Side-chain substitutions in a minibinder against an Actinomycetes PIN domain protein

The target is a PIN domain-containing protein from Actinomycetes.

Target sequence: MSEEMYLIDNNVLSHLSLAQRASEFFRTQCRLPSEVLHEAKGYPDTEVLKEVEYRTTASVLGHLRTVMATVPENDTALVNLYANKGSADPMLVACALDAMQETESLLFGPTCVIVSNDKAVRVKAAELGVESCTR

Starting binder sequence: MSEHEERLRELREWAERNDPELAELLRRIDPDAPVYIIRAEDDPDHPGAWFVYDRIGGRPHQYTSRVRQ

Predicted complex (target, then binder):
Amino acid sequence: MSEEMYLIDNNVLSHLSLAQRASEFFRTQCRLPSEVLHEAKGYPDTEVLKEVEYRTTASVLGHLRTVMATVPENDTALVNLYANKGSADPMLVACALDAMQETESLLFGPTCVIVSNDKAVRVKAAELGVESCTR
Amino acid sequence: MSEHEERLRELREWAERNDPELAELLRRIDPDAPVYIIRAEDDPDHPGAWFVYDRIGGRPHQYTSRVRQ
């Protein structure tokens, strides 16, 4: 039986209690892209959150290029360049693609699920073959 | 200084040392330019790899910069 790895955005993270973030489930099955951690610097349990970081490696940037190459010229939903604020949205998809590549050959390796209430994120995930859900 | 402004400053400094063409492009961008910037973690083989995506003039452009061997 395969386990699932959940990649969580900042919105979902903000709805989790301290107890939920300290739980065994969170520590073992949830991951936060580095960009989500940047947005979460004001949290009282930052050190716990860093334990579940999904690192932004050169491999992740390669997948980010893939994600961004599929974004239409007129898109403003997935990438908000004019807000001039870091957004974790494309990074969620890039990290998921990276994780799936790492487990591609495993018979019972974990599956990766993006947890996001942002429709643009879930639409892009589906386009690229990544499972997603809301919370 | 916002996190975006700090990233852009760091990227400009990196580009001056490592990617002169990108450095010239970045010198024209004001501090709150509409760009998406991600830095990869440093490691011995990839110090300061960057992803840059912009939509200046309505046309998307992206760069993935690396220190070349």
């Amino acid at each position: 039986m395969s386990e699932e790895m959940y990649l969580i955005d900042n919105n979902v993270l903000s709805h989790l209690s301290l107890a939920q973030r300290a739980s065994e489930f969170f520590r073992t099955q949830c991951r936060l892209p580095s960009e989500v951690l940047h947005e979460a610097k004001g949290y009282p349990d930052t050190e716990v959150l860093k334990e579940v970081e999904y690192r932004t490696t050169a491999s992740v940037l390669g997948h980010l290029r893939t994600v961004m190459a599929t974004v239409p010229e007129n898109d403003t939903a997935l990438v908000n360049l004019y807000a001039n604020k870091g957004s974790a949205d494309p990074m969620l998809v890039a990290c998921a693609l990276d994780a799936m590549q790492e487990t591609e050959s495993l018979l019972f390796g974990p599956t990766c699920v993006i947890v996001s209430n942002d429709k643009a994120v879930r639409v892009k995930a589906a386009e690229l073959g990544v499972e997603s859900c809301t919370r | 200084m916002s996190e975006h402004e700090e990233r852009l400053r760091e990227l400009r400094e990196w580009a001056e040392r490592n990617d002169p063409e990108l450095a010239e492009l970045l010198r024209r961008i004001d501090p709150d330019a509409p760009v998406y910037i991600i830095r990869a973690e440093d490691d011995p083989d990839h110090p300061g790899a960057w992803f840059v995506y912009d939509r200046i003039g309505g046309r998307p452009h992206q760069y993935t910069s690396r220190v070349r061997q």

All structures here, and all judgments of whether binding rises, falls or holds, are computed rather than measured.

Round 1. The binder takes two substitutions, glutamate 3 to aspartate in its first helix and tyrosine 36 to methionine in its first strand. The predicted outcome for engagement of the target is an improvement. Asp3 keeps the hydrogen bond and packing that Glu3 makes with target His38. Tyr36 rests against target Leu64 and Pro90 and hydrogen-bonds to the Ser87 backbone, whereas Met36 lies against Met68, Leu81 and Ser87. Nearby, binder Arg55 gains contact with target Val79, while binder Ile38 loses target Glu35 and Leu64. Flexible methionine may fit this largely nonpolar patch better than a rigid ring, although neither substitution can be credited alone. Both are carried forward into the parent sequence, the best design so far.

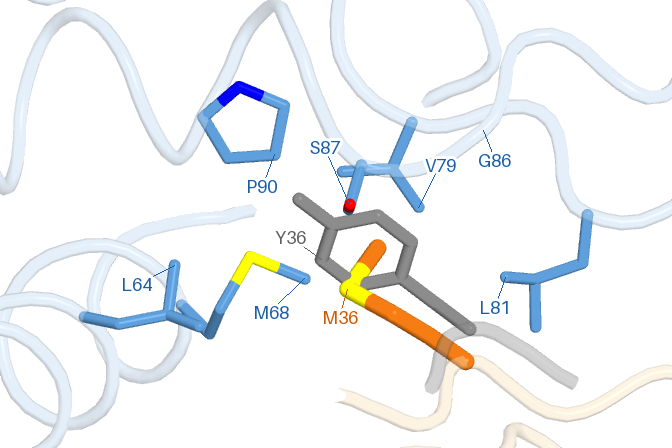
Tyrosine 36 to methionine, with the old side chain in gray, the new one in orange and target residues, including Leu64, Met68, Leu81 and Ser87, in blue. These views use one predicted model apiece and draw its polar contacts as dashes; the text follows the consensus of the predictions, so the two can differ.

Round 2. With alanine 40 to leucine and alanine 49 to glutamate, both in binder loops, predicted binding weakens greatly. In the parent, Ala40 sits against target Thr57 and Leu61, and Ala49 just grazes Ala58 and Leu61. The variant cannot be placed reliably on the target, so its contacts are unknown. Leucine may crowd a tight site, or glutamate may bring charge too near a nonpolar surface. Neither is kept.

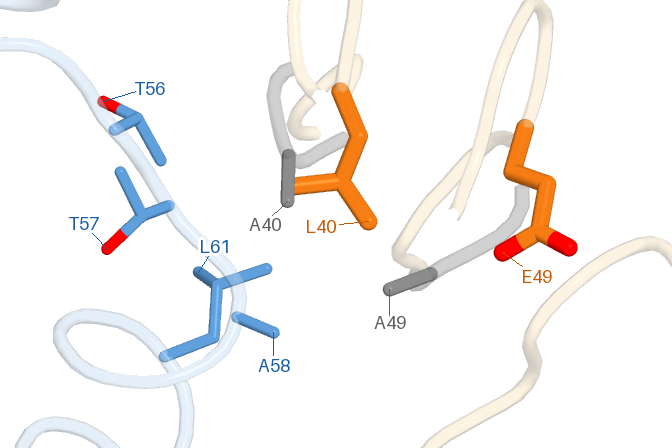
Alanine 40 to leucine and alanine 49 to glutamate, beside target Thr56, Thr57, Ala58 and Leu61.

Round 3. When the loop substitutions alanine 40 to leucine and arginine 59 to tyrosine enter the parent sequence, modelled binding declines steeply. Again, no dependable complex emerges. Binder Arg59 only brushes target Glu73 in the parent, and Leu40 is common to both rejected pairs. This suggests that there is little room beside target Thr57 and Leu61, though leucine is not tested by itself.

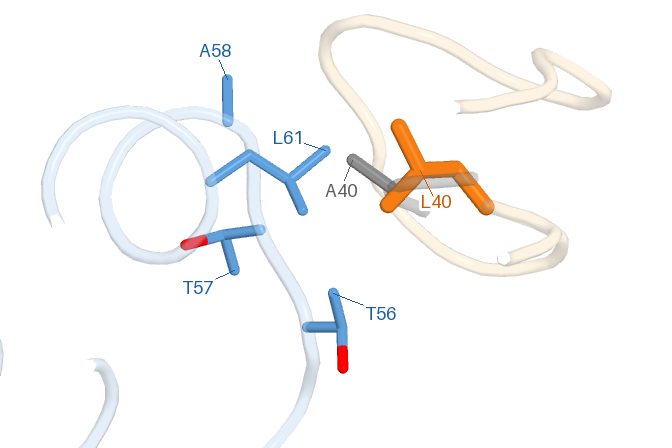
Alanine 40 to leucine, with target Thr56, Thr57, Ala58 and Leu61.

Round 4. After alanine 49 to isoleucine, computed binding is far better than that of the parent sequence. Like the alanine, this loop isoleucine makes only glancing contact with target Ala58 and Leu61. Elsewhere, binder Asp3 gains a salt bridge to target Lys41. A larger, branched hydrocarbon may shelter the edge of the nonpolar patch or steady the loop, but the local contacts do not explain so large a gain. Ile49 joins Asp3 and Met36 in the parent sequence.

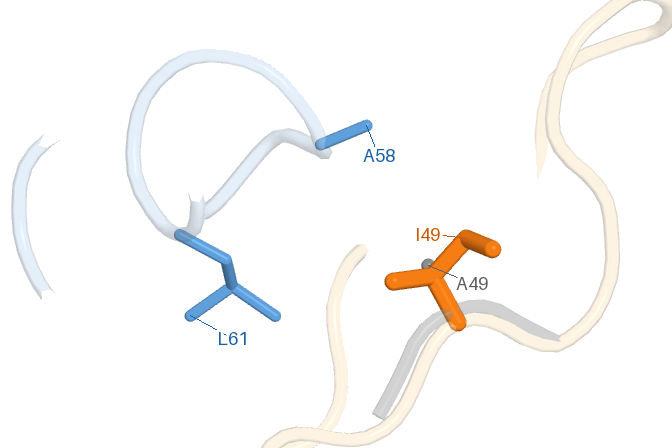
Alanine 49 to isoleucine, next to target Ala58 and Leu61.

Round 5. With proline 60 to isoleucine, the binder is expected to rank far below the parent sequence. Pro60, in a loop, leans on target Glu73, whereas Ile60 finds no lasting partner. Binder Gln62 also loses its hydrogen bond to the backbone of target Arg65. Proline restricts backbone motion, so in this sequence it may hold the loop and the following strand in position. Proline stays.

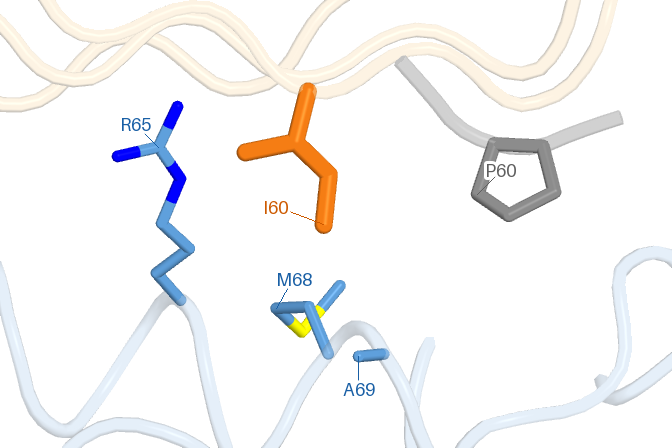
Proline 60 to isoleucine near target Arg65, Met68 and Ala69, with the old binder superimposed on the new pose.

Round 6. Phenylalanine 51 to tyrosine, in the second strand, is paired with proline 60 to isoleucine, and the predicted outcome is a large loss. Binder Phe51 nestles among target Leu61, Leu64, Arg65 and Met68. Tyr51 gives up Met68, which Ile60 now touches. Binder Tyr53 and Arg55 both lose target Leu81, and the salt bridge from binder Asp3 disappears. A hydroxyl may be unwelcome in this greasy site, but Ile60 is already costly alone, so tyrosine's share is uncertain.

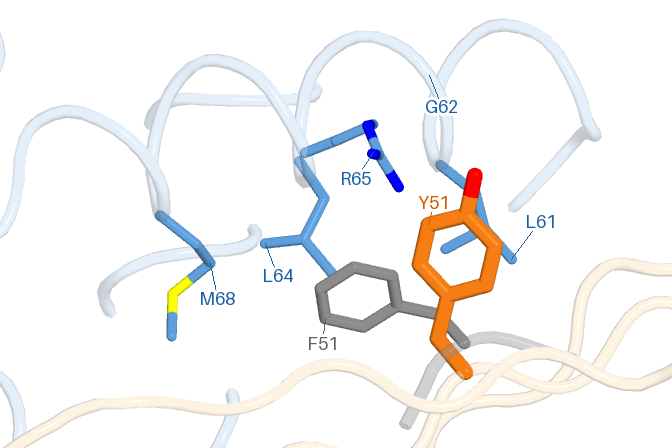
Phenylalanine 51 to tyrosine, among target Leu61, Leu64, Arg65 and Met68.

Round 7. With glutamate 41 to glutamine in a loop and glutamine 69 to asparagine at the binder's end, modelled binding weakens. Glu41 forms a salt bridge with target Arg55 and a backbone-to-backbone hydrogen bond with Thr56. Gln41 retains that backbone bond and adds hydrogen bonds to target Ser34, Glu53, Arg55 and Thr56, but loses the salt bridge. Position 69 has no sustained contact in either form. The likelier cause is therefore the lost charge pair, which extra neutral hydrogen bonds apparently fail to replace.

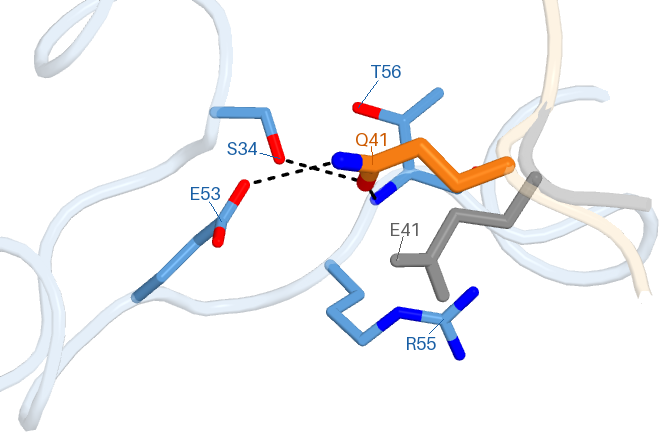
Glutamate 41 to glutamine, with target Ser34, Glu53, Arg55 and Thr56.

Round 8. When aspartate 54 to tyrosine is introduced into the second strand, predicted binding declines sharply. Asp54 only skims target Leu81, and the variant has no trustworthy placement from which to read a cause. Since the position lies between binder Tyr53 and Arg55, both interface residues, a bulky ring might disturb their arrangement.

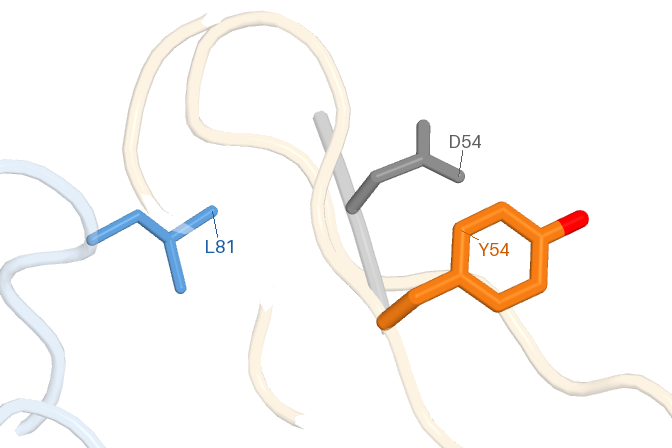
Aspartate 54 to tyrosine near target Leu81, with the variant superimposed on the earlier design's pose.

Round 9. After the loop substitutions glutamate 41 to proline and arginine 55 to glutamate, expected binding is far worse than that of the parent sequence. In the parent, binder Arg55 hydrogen-bonds to the backbone of target Pro72, Glu73, Asp75 and Val79, and lies along Glu73, Val79 and Leu81. A glutamate side chain cannot donate those bonds and would bring negative charge to an acidic loop. Proline at 41 removes both the charge that pairs with target Arg55 and a backbone amide hydrogen. Either could be responsible, and the variant's position on the target is unresolved.

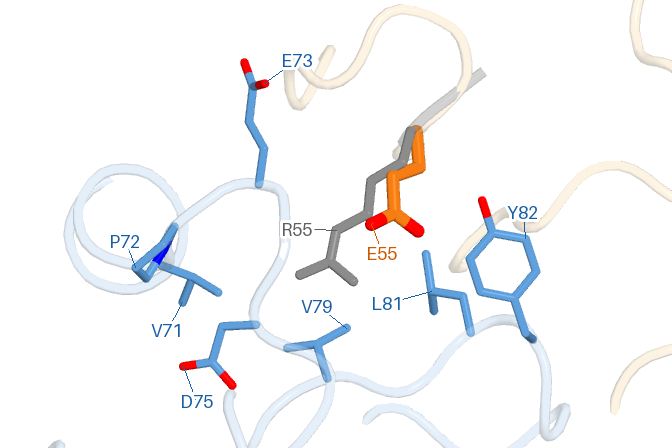
Binder arginine 55 to glutamate, beside target Pro72, Glu73, Asp75, Val79 and Leu81.

Round 10. With glutamate 10 to arginine in the first helix, the binder is predicted to rank far below the parent sequence. Neither side chain stays in touch with the target, yet binder Asp3 loses its salt bridge to target Lys41, and binder Arg55 loses its hydrogen bond to the target Val79 backbone. The effect appears indirect, perhaps because reversing a charge upsets interactions within the binder.

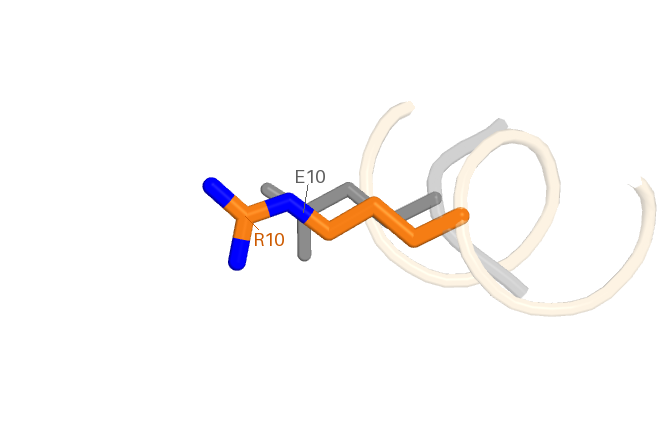
Glutamate 10 to arginine, with no target residue near enough to draw.

Round 11. The computed outcome of tryptophan 14 to leucine, in the same helix, is a large loss. Neither residue engages the target consistently, and the only contact lost is binder Arg55 resting on target Glu73, which hardly explains the result. The large tryptophan ring may support the binder's own fold.

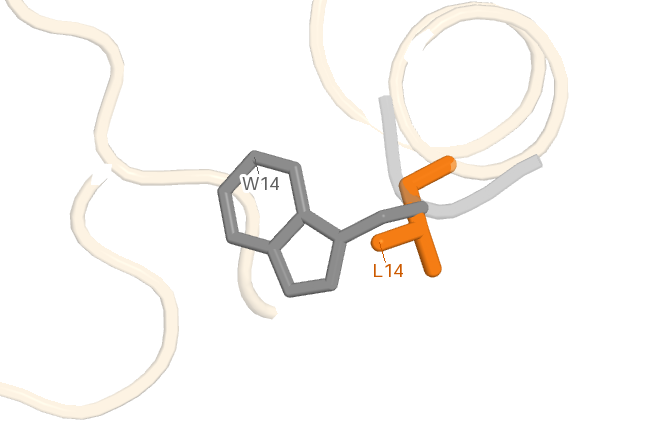
Tryptophan 14 to leucine, with no target residue close enough to appear.

Round 12. With tyrosine 53 to glycine in the second strand, predicted binding weakens severely. Tyr53 covers target Met68 and Leu81, while glycine scarcely reaches Leu81. Binder Pro60 also loses target Glu73, binder Gln62 loses its bond to the target Arg65 backbone, and the binder's Asp3 salt bridge breaks. Removing the ring probably leaves nonpolar surface uncovered, and glycine may also loosen the strand.

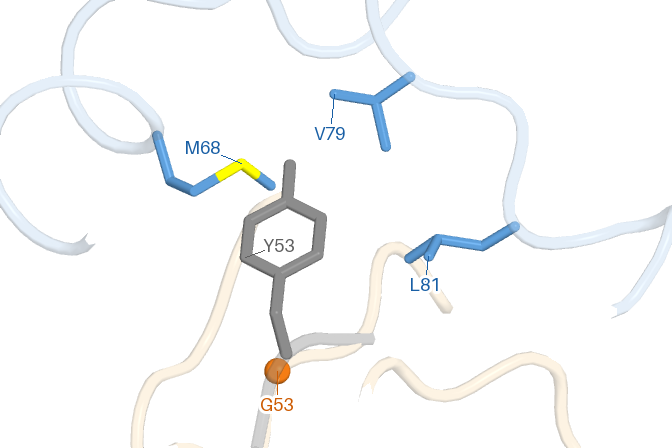
Tyrosine 53 to glycine, facing target Met68, Val79 and Leu81.

Round 13. When methionine 36 to glutamate is introduced into the first strand, modelled binding drops steeply. Met36 fits against target Met68, Leu81 and Ser87, but Glu36 retains only a faint touch on Ser87. Binder Ile38 loses target Ser87 and binder Arg55 stops packing against target Glu73, although binder Ile49 settles onto target Ala58. A site that accommodates tyrosine or methionine probably penalizes a carboxylate, which must shed water without finding an opposite charge.

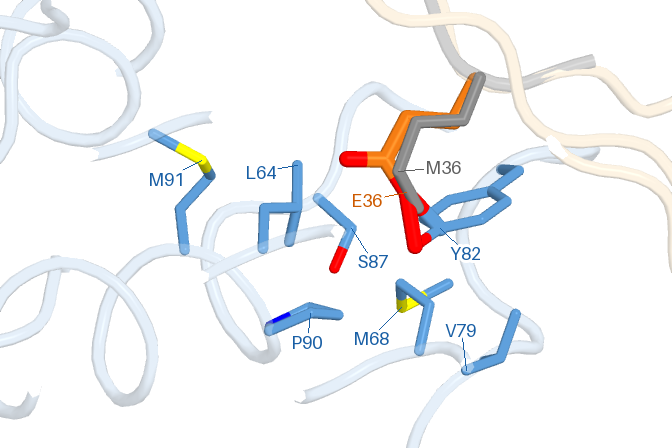
Methionine 36 to glutamate, among target residues including Leu64, Met68, Ser87 and Met91.

Round 14. After proline 60 to leucine, computed binding is far worse than that of the parent sequence. The loop exchanges proline's contact with target Glu73 for a marginal one with Val71. Binder Arg55 loses target Leu81 and binder Gln62 loses its bond to the target Arg65 backbone, while binder Arg7 gains a hydrogen bond to target His38. As in round 5, a larger hydrophobic side chain by itself seems a poor trade for the shape proline gives this loop.

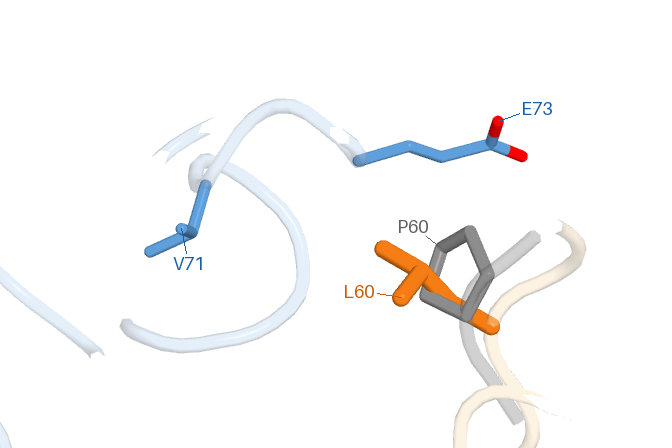
Proline 60 to leucine, near target Val71 and Glu73.

Round 15. With tyrosine 53 to alanine and proline 60 to isoleucine, the binder is expected to rank roughly alongside the parent sequence. Ala53 hardly reaches target Met68 and Leu81, but Ile60 now lies against Met68, Val71 and Val79. Binder Gly58 gains a backbone hydrogen bond with target Asn74, and binder Arg59 meets target Glu73. In exchange, binder Arg55 loses its hold on Glu73, and binder Phe51 loses target Met68. Since Ile60 alone is very costly, shrinking residue 53 plausibly opens room for it on the nonpolar patch. Substitutions thus need not act additively. With no net gain, the parent is retained.

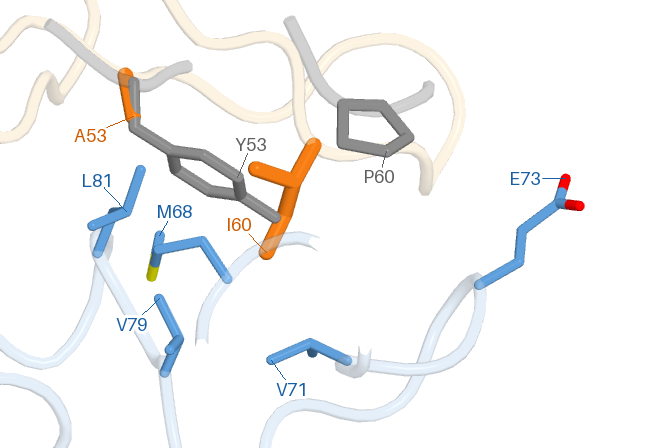
Proline 60 to isoleucine and tyrosine 53 to alanine, with target Met68, Val71, Glu73, Val79 and Leu81.

Round 16. The predicted outcome of glutamate 41 to glutamine together with proline 60 to isoleucine is a large loss. Gln41 again gains hydrogen bonds to target Ser34 and Glu53 while forfeiting the salt bridge to target Arg55. Ile60 touches target Met68 and Ala69 instead of Glu73. Binder Ala40 comes away from target Thr57 and Leu61, and binder Asp3 loses its pairing with target Lys41. The two effects cannot be separated, but the result fits the idea that Ile60 is poorly accommodated while Tyr53 remains.

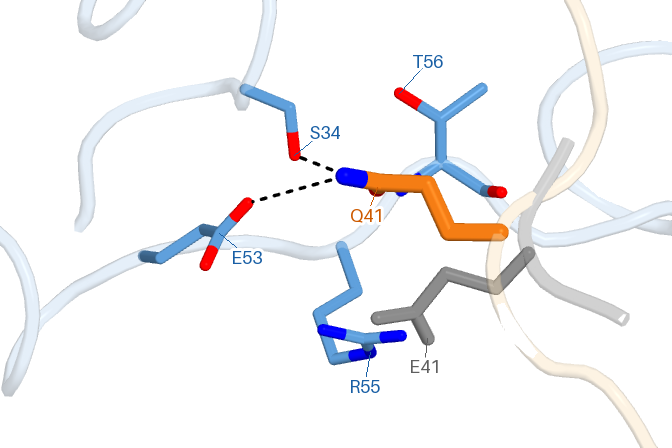
Glutamate 41 to glutamine, beside target Ser34, Glu53, Arg55 and Thr56.

Round 17. With tyrosine 53 to isoleucine, modelled binding weakens greatly. Ile53 keeps target Met68 but misses Leu81. Binder Ala40 again loses target Thr57 and Leu61, and the binder's Asp3 salt bridge is gone. Isoleucine is hydrophobic and well suited to strands, so the loss suggests that the reach and flat shape of the ring matter here.

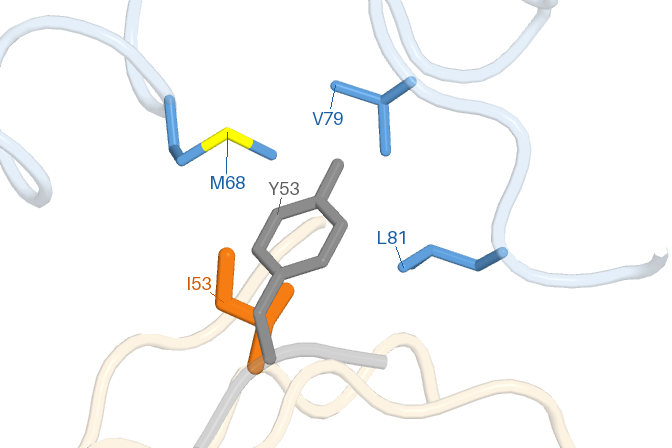
Tyrosine 53 to isoleucine, with target Met68, Val79 and Leu81.

The best design overall comes from round 4 and carries glutamate 3 to aspartate, tyrosine 36 to methionine and alanine 49 to isoleucine. It is predicted to bind far better than the starting design, and its interface is modelled with confidence.

Final binder sequence: MSDHEERLRELREWAERNDPELAELLRRIDPDAPVMIIRAEDDPDHPGIWFVYDRIGGRPHQYTSRVRQ

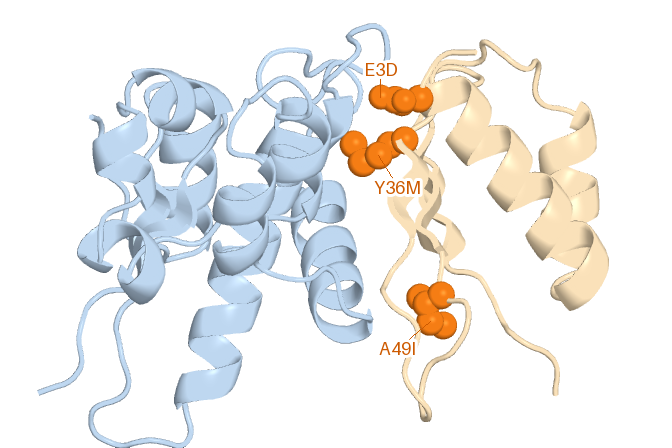
The whole final complex, with the target in pale blue, the binder in pale orange and the side chains that differ from the start as orange spheres.

Against this target, the predictions favor a hydrophobic center in which binder Pro34, Met36, Ile38, Phe51 and Tyr53 cover the surface around target Leu61, Leu64, Met68, Leu81 and Met91. At its edge they favor isoleucine at binder position 49 and, less certainly, a small residue at 40. Polar anchors surround this center: binder Asp3, Arg7 and Glu41 pair with target Lys41, Glu35 and Arg55, respectively, while binder Arg55 and Gln62 hydrogen-bond to the target's backbone. Binder positions 53 and 60 are best chosen together, with tyrosine and proline faring about as well as alanine and isoleucine.

The predictions disfavor negative charge at binder position 36, a bulky ring at 54, and the tested replacements of either Tyr53 or Pro60 alone. Paired substitutions also argue, more tentatively, against removing the charge of binder Glu41 or reversing that of binder Arg55. Finally, the predictions favor keeping binder Glu10 and Trp14, even though neither holds a steady contact with the target.